Side-chain replacements in a minibinder for RuvA

The target is the bacterial DNA replication and repair protein RuvA, represented by this sequence: MLNIRAPHVWIVRVQGESMRDAGIYDGGVLIVDRSITARTGQIVLAYVDNQPLVKRLAKAPDDRWLLESAHPDYKTITPDQYGSIDVFGVVTWDLTKHVR

The starting design is a 94-residue minibinder: EKRKDKLGPGFFYIRAGNDDGDDVYFFFISLDYLKSLAKKVKEENGVDNFEDLVEYVIEELEEEINENLSPEIKEFMVEFLRSALKFVEYLEEQ

Co-folded model of the target and the binder:
Amino acid sequence: MLNIRAPHVWIVRVQGESMRDAGIYDGGVLIVDRSITARTGQIVLAYVDNQPLVKRLAKAPDDRWLLESAHPDYKTITPDQYGSIDVFGVVTWDLTKHVR
Amino acid sequence: EKRKDKLGPGFFYIRAGNDDGDDVYFFFISLDYLKSLAKKVKEENGVDNFEDLVEYVIEELEEEINENLSPEIKEFMVEFLRSALKFVEYLEEQ
């Protein structure tokens, strides 16, 4: 590890009885970087109506954010389904496969 | 509510609901904060193994942990810190 630039890097774990609605892996550990500008196609941790969730960003035709699930069984959240969105950071790594 | 459960300068959790009304917890720790905490603990305690590191980090955070937390949330927090410290050690091995 040569770069100690980490003031915007966070380790995040999601824990609970159902992870499906959040669109994330149960018990997984995520590395989230708050210095990266969020763009379409990236997976982000965001507050949607003040609730944290993990989704892939996409753009609606009207330039508002669509929030897509990485899991095929979950619906895309469309702009008419939320009042506010605040991106906490971009998910750069999922440690579930690499940490035992 | 959503951000009132701050446990330290770079450590907090948020209780969130899912569509079924069940609680989902998001635990957050700053990498820099955790690295500095691990360094402090190692310097103060002569850490010999990973499990001692985890134990001493938890002890260092006890004063900042809300004593009203349920045993379930405390258990989640311990497992979170263990996983986060494993990541720190992985980075140091690179």

All structures and binding effects described here are computed predictions, not measurements.

The first step applies D19N+F27Q to the starting design, which is the incumbent until a variant surpasses it. Binder D19, in a loop, lies against target D21, while F27, in the binder's third strand, pairs its backbone with target R13 and rests on Q15. The change is predicted to impair binding. Q27 keeps the backbone bond but loses Q15, N19 finds no steady partner, and binder I29 and F87 lose contact with target I11. Weaker packing probably outweighs any benefit from separating two negative charges.

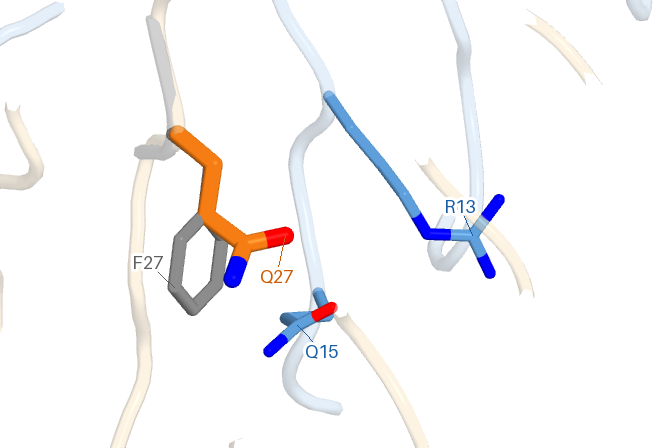
F27Q beside target R13 and Q15, with the old side chain gray, the new one orange and target residues blue. The close-ups each come from a single predicted structure, whose polar contacts are dashed; the description keeps to bonds found in a majority of the models.

Step 2 is F26Y+S83E. Binder F26, in the third strand, sits against target V14, I24, L45 and P52, and S83, in the third helix, hydrogen-bonds to target R13. The pair is predicted to be neutral, so the incumbent stays. Y26 retains V14 and P52 and trades the other contacts for hydrogen bonds to target S18 and the P52 backbone, while E83 leaves R13 for V29. Keeping an aromatic ring at 26 may be what makes the exchange tolerable.

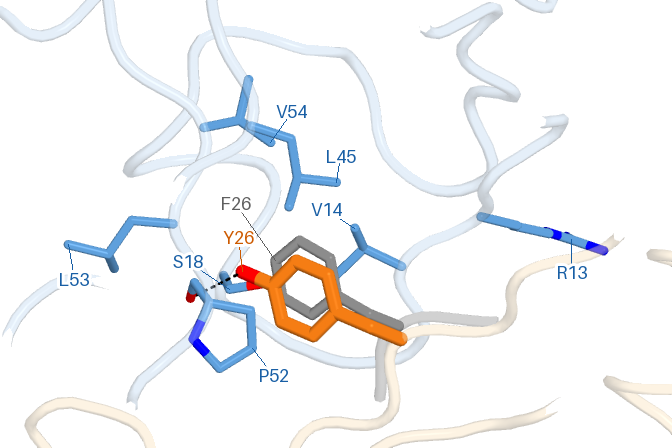
F26Y among target V14, S18, L45 and P52.

In step 3, Y25V+F27D replaces two third-strand residues whose backbones pair with target Q15 and R13, respectively. The variant is far less likely to bind, by the model, and no reliable bound arrangement emerges. Aspartate is poorly suited to strands and two rings are removed at once, so the pairing itself may fail.

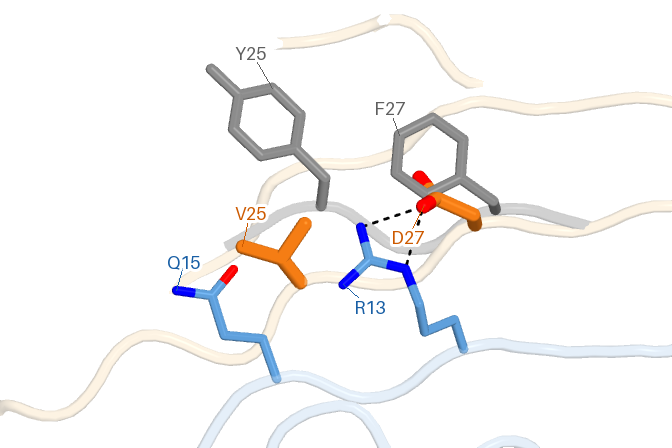
The sites of Y25V+F27D near target R13 and Q15.

Step 4, F26N+L91F, alters the ring lying on target V14, I24, L45 and P52, along with a third-helix leucine touching target M1. The predicted effect is strongly negative. N26 bonds to the backbone of target Q15 but keeps only P52 of the old contacts, and F91 meets target L2. The binder shifts, breaking the backbone bond from its Y25 to Q15. A small amide is probably a poor cover for this hydrophobic patch.

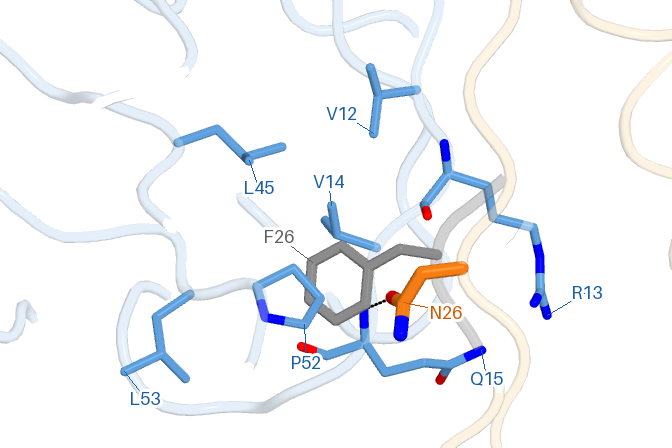
F26N near target V14, Q15, L45 and P52.

F12N+F27A follows in step 5. Binder F12, in the second strand, leans on target W10, and F27 contacts target R13 and Q15. The result is a poorer predicted binder. N12 has no lasting contact, and A27 keeps only the backbone bond to R13. As in step 1, that bond survives while the prediction worsens, suggesting that the rings contribute something beyond strand pairing.

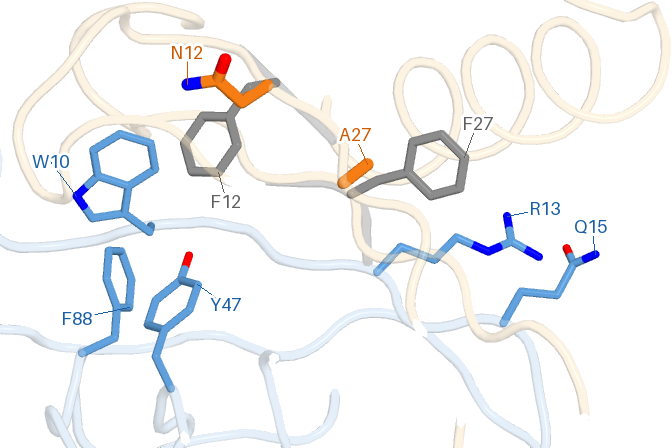
F27A and F12N with target W10, R13 and Q15.

Step 6 introduces A16R+D32H. Binder A16, in the second strand, touches target P52, and D32, in the first helix, touches target A6. Predicted binding is essentially unchanged, and the incumbent is retained. R16 lies along target Q51 and P52 and bonds to the P52 backbone, whereas H32 has no steady partner. Position 16 evidently has room for a long side chain, though its gains may be offset elsewhere.

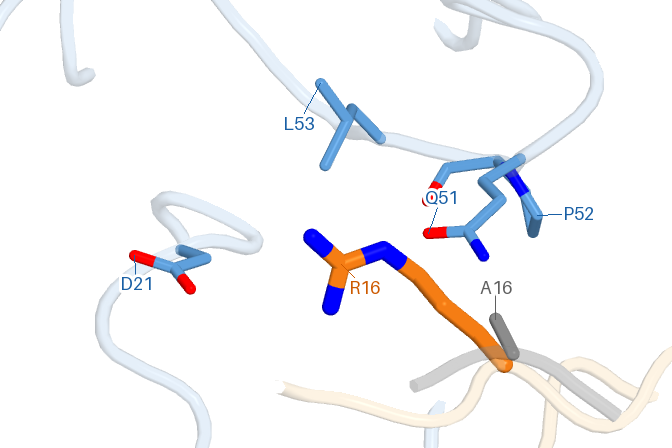
A16R beside target Q51 and P52.

Step 7 combines I14Y+F27D. Binder I14, in the second strand, nestles against target Y47 and P52, while F27 meets target R13 and Q15. This combination is predicted to be severely deleterious, and the model cannot place the binder with confidence. F27D is shared with step 3, which ended the same way, making aspartate in this strand the leading suspect, although it is never tested alone.

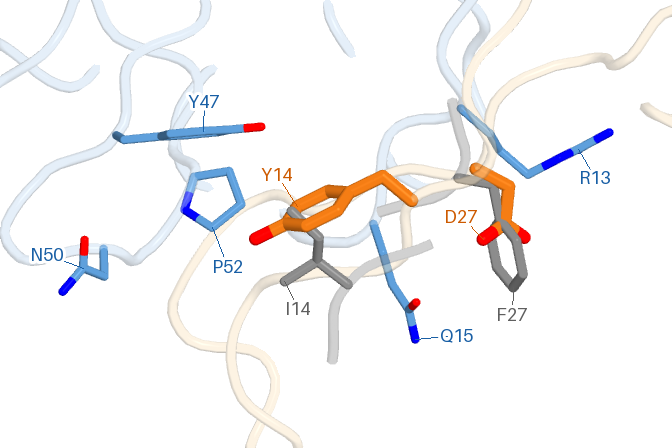
The sites of F27D and I14Y near target R13, Q15, Y47 and P52.

In step 8, Y25N+D32W changes the binder residue paired with target Q15 and the one touching target A6. Binding is predicted to be greatly impaired. N25 preserves the backbone pairing and adds a hydrogen bond to Q15, while W32 only grazes target I4 and P7. The contacts do not explain so large a decline. Asparagine's low preference for strands, or a bulky tryptophan left with little to touch, could contribute.

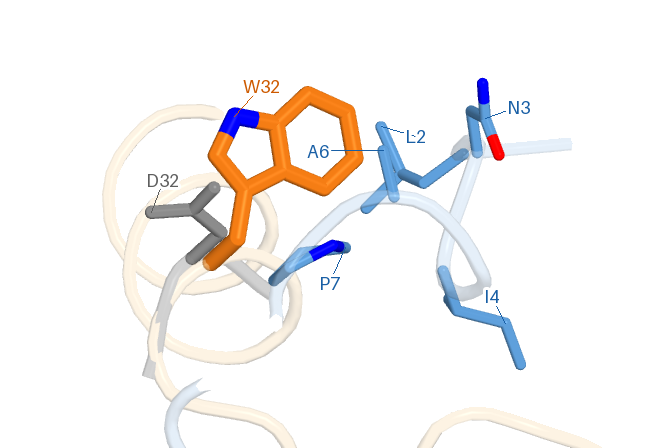
D32W near target I4, A6 and P7.

Step 9 is A16T+S83D, at the binder alanine touching target P52 and the serine bonded to target R13. The pair is predicted to be beneficial, and this variant becomes the incumbent. T16 hydrogen-bonds to target Q51, and D83 forms a salt bridge with R13. Binder V24 also reaches target M19, and binder K35 bonds to the backbone of target I4. Threonine suits a strand, and aspartate may be the right length to engage R13, which the longer glutamate of step 2 did not. Either replacement could account for the gain.

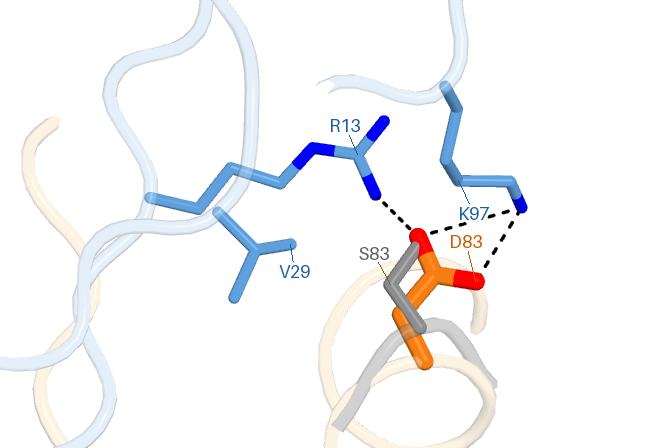
S83D with target R13, V29 and K97.

Step 10 adds G17R+F76M to this incumbent. Binder G17, in the second strand, now has no steady target contact, and F76, in the third helix, rests on target Q15. The predicted effect is neutral, and neither replacement is kept. R17 finds no partner, M76 maintains the Q15 contact, and binder V24 leaves target M19. Position 76 appears not to need a ring.

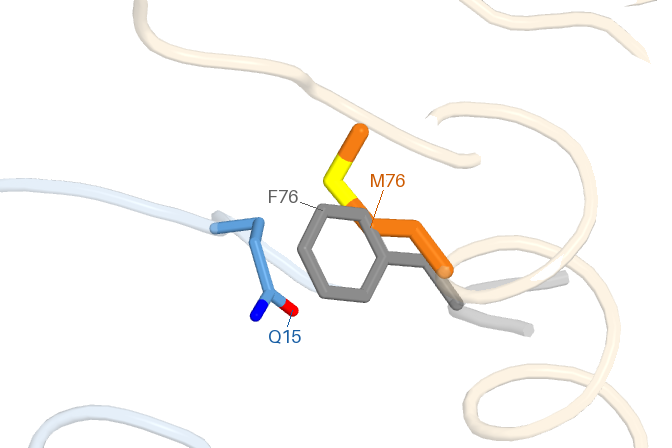
F76M beside target Q15.

F76L+R82Y, in step 11, changes two third-helix residues: F76, on target Q15, and R82, which has no regular partner on the target. The variant is a better predicted binder and takes over as the incumbent. Yet L76 merely brushes target R13, Y82 makes no steady contact, and binder V24 again leaves target M19. The contacts do not account for the improvement, which might arise within the binder itself.

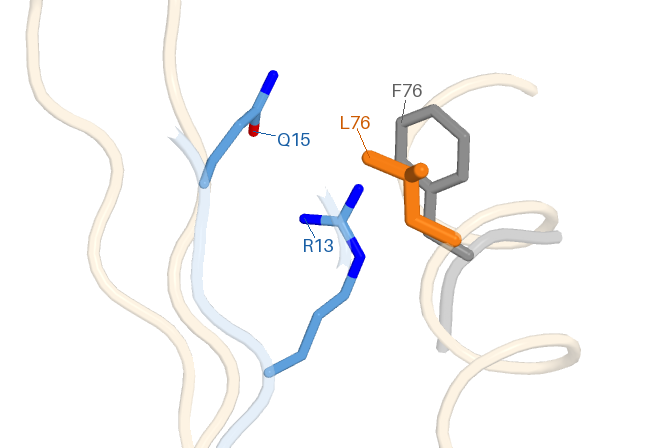
F76L near target R13 and Q15.

Step 12 applies K2V+E79D. In the new incumbent, the loop residue K2 just reaches target N50, and E79, in the third helix, has no steady contact. The pair is predicted to be deleterious. V2 loses touch with the target, although D79 gains a hydrogen bond involving the backbone with target R13 and a salt bridge with target R100. Aspartate's weaker preference for helices may cost more than these contacts return.

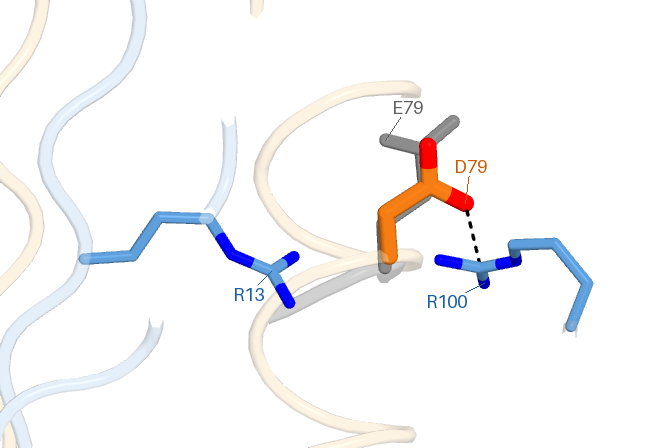
E79D with target R13 and R100.

In step 13, D23P+F26T alters the third strand, where D23 skims target Q15 and F26 now covers target V14, P52 and L53. By the model, this variant is less likely to bind. P23 has no steady contact, T26 keeps only P52, and binder T16 loses its bond to target Q51. Threonine is probably too small to stand in for the ring, and proline, which lacks a backbone NH, may also disturb the strand.

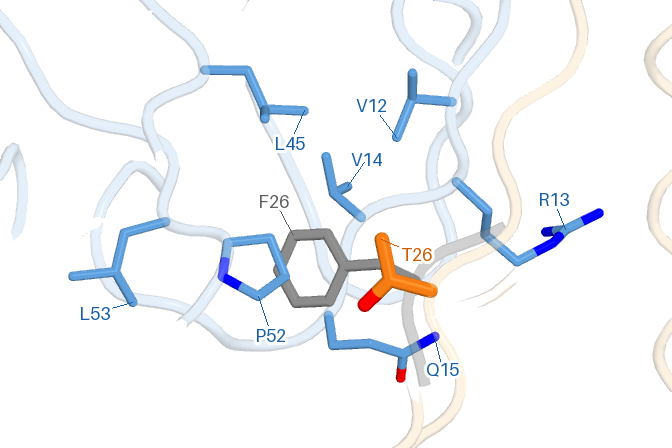
F26T among target V14, P52 and L53.

Step 14 is I14Y+Y25R. Binder I14 sits on target Y47 and P52, and Y25 makes backbone hydrogen bonds with target R13 and Q15. The outcome is a much poorer predicted binder. Y14 keeps P52 but exchanges Y47 for a bond to the backbone of target N50, and R25 bonds only to Q15. Binder F26 also loses target L53, and binder D83 loses target V29, suggesting a loosening that extends beyond the replaced residues.

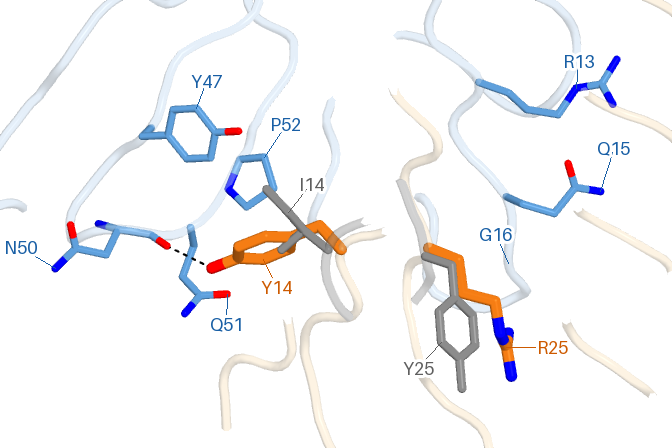
I14Y and Y25R with target R13, Q15, Y47, N50 and P52.

Step 15, I14Y+E79D, again replaces the isoleucine on target Y47 and P52, this time with the helix glutamate that lacks a steady partner. The predicted effect is negative. Y14 keeps both contacts and hydrogen-bonds to Y47, and D79 engages target R13 and R100 as in step 12. Extra polar contacts therefore do not guarantee a better prediction. Tyrosine may fit this site less well than compact isoleucine, but E79D could equally be responsible.

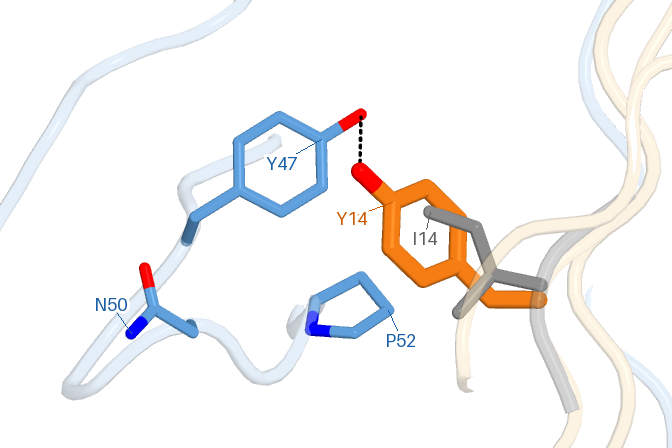
I14Y beside target Y47, N50 and P52.

K2V+Y25R makes up step 16, changing the binder lysine that grazes target N50 and the tyrosine bonded to target R13 and Q15. These replacements are predicted to impair binding. V2 touches target Q51, but binder T16 loses its bond there. As in step 14, R25 holds only Q15 and binder F26 loses target L53. The repetition suggests that tyrosine at 25 helps seat its neighbor.

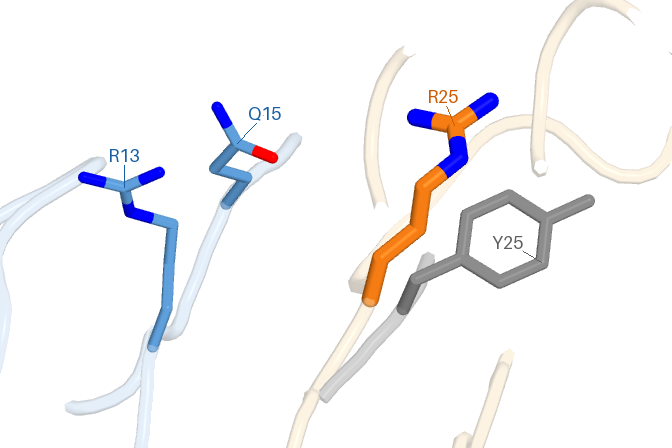
Y25R near target R13 and Q15.

Step 17 applies F26L+A84G. Binder F26 covers target V14, P52 and L53, and A84, in the third helix, contacts target I11. The model makes binding much less likely. L26 loses L53, G84 scarcely reaches I11, and binder I14 separates from target P52. Both replacements remove nonpolar surface, and glycine tends to destabilize helices, which may be why the decline exceeds that seen with threonine at 26.

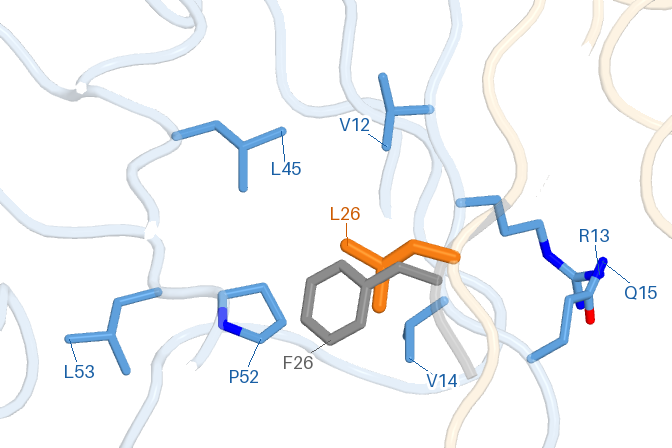
F26L among target V14, P52 and L53.

In step 18, I14V+F87A trims the binder isoleucine on target Y47 and P52 and the third-helix phenylalanine on target I11, I31 and L95. The change is predicted to be deleterious. V14 in the binder retains only P52, and A87 makes just glancing contact with target V29 and L95. Binder Y90 and L91 pick up target L95 and I31, respectively, but apparently cannot make up for the lost packing.

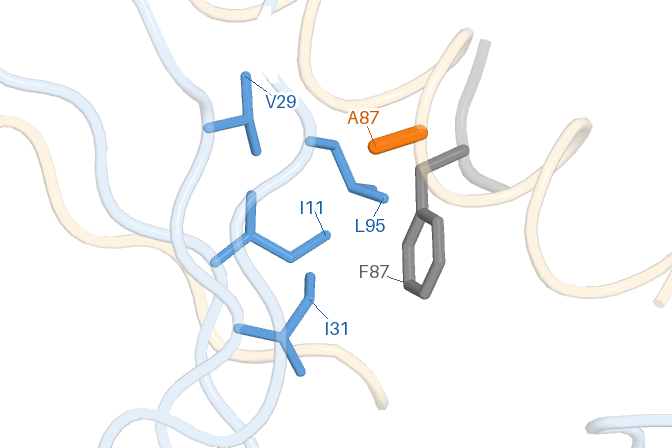
F87A with target I11, V29, I31 and L95.

The best design overall is the incumbent from step 11, which carries A16T+F76L+R82Y+S83D. It is a better predicted binder than the starting design, and its interface is modelled with confidence: EKRKDKLGPGFFYIRTGNDDGDDVYFFFISLDYLKSLAKKVKEENGVDNFEDLVEYVIEELEEEINENLSPEIKELMVEFLYDALKFVEYLEEQ

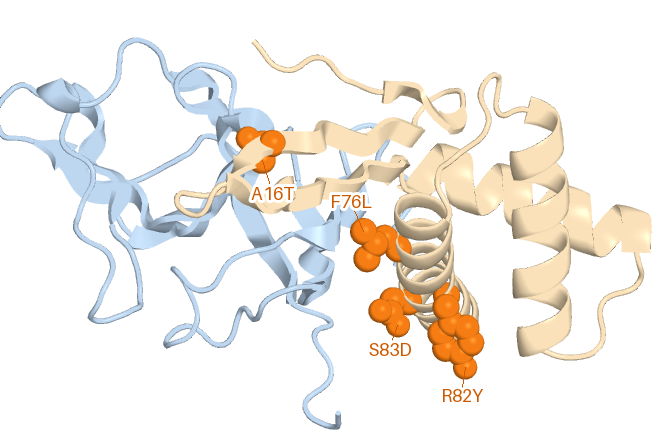
The final complex, with the target pale blue, the binder pale orange and the side chains that differ from the start shown as orange spheres.

The predictions favor a binder that lays a strand alongside the target's own, with binder Y25, F27, I29 and L31 making backbone bonds to target Q15, R13, I11 and V9. They favor aromatic side chains at 25, 26 and 27, with phenylalanine, or perhaps tyrosine, at 26 covering target V14 and P52. Binder F28 adds a broad contact with target W10, V12, L45, Y47 and F88, although it is never varied. On the neighboring strand, the model prefers F12 against target W10 and I14 against Y47 and P52, and accommodates a polar threonine at 16 beside Q51.

On the third helix, the favored arrangement places nonpolar F80, A84 and F87 over target I11. Aspartate at 83 belongs to the best design, though in the final model it rests on target V29 and the R13 salt bridge is not retained. Position 76 accepts a nonaromatic hydrophobic residue.

The predictions disfavor small or charged substitutes for the strand's rings, especially aspartate at 27, as well as tyrosine at 14, aspartate at 79 and smaller side chains at 84 and 87. Because every step changes two residues, these preferences are inferences, strongest where they recur. Overall, the model favors preserving strand pairing and hydrophobic packing over trading them for additional polar contacts.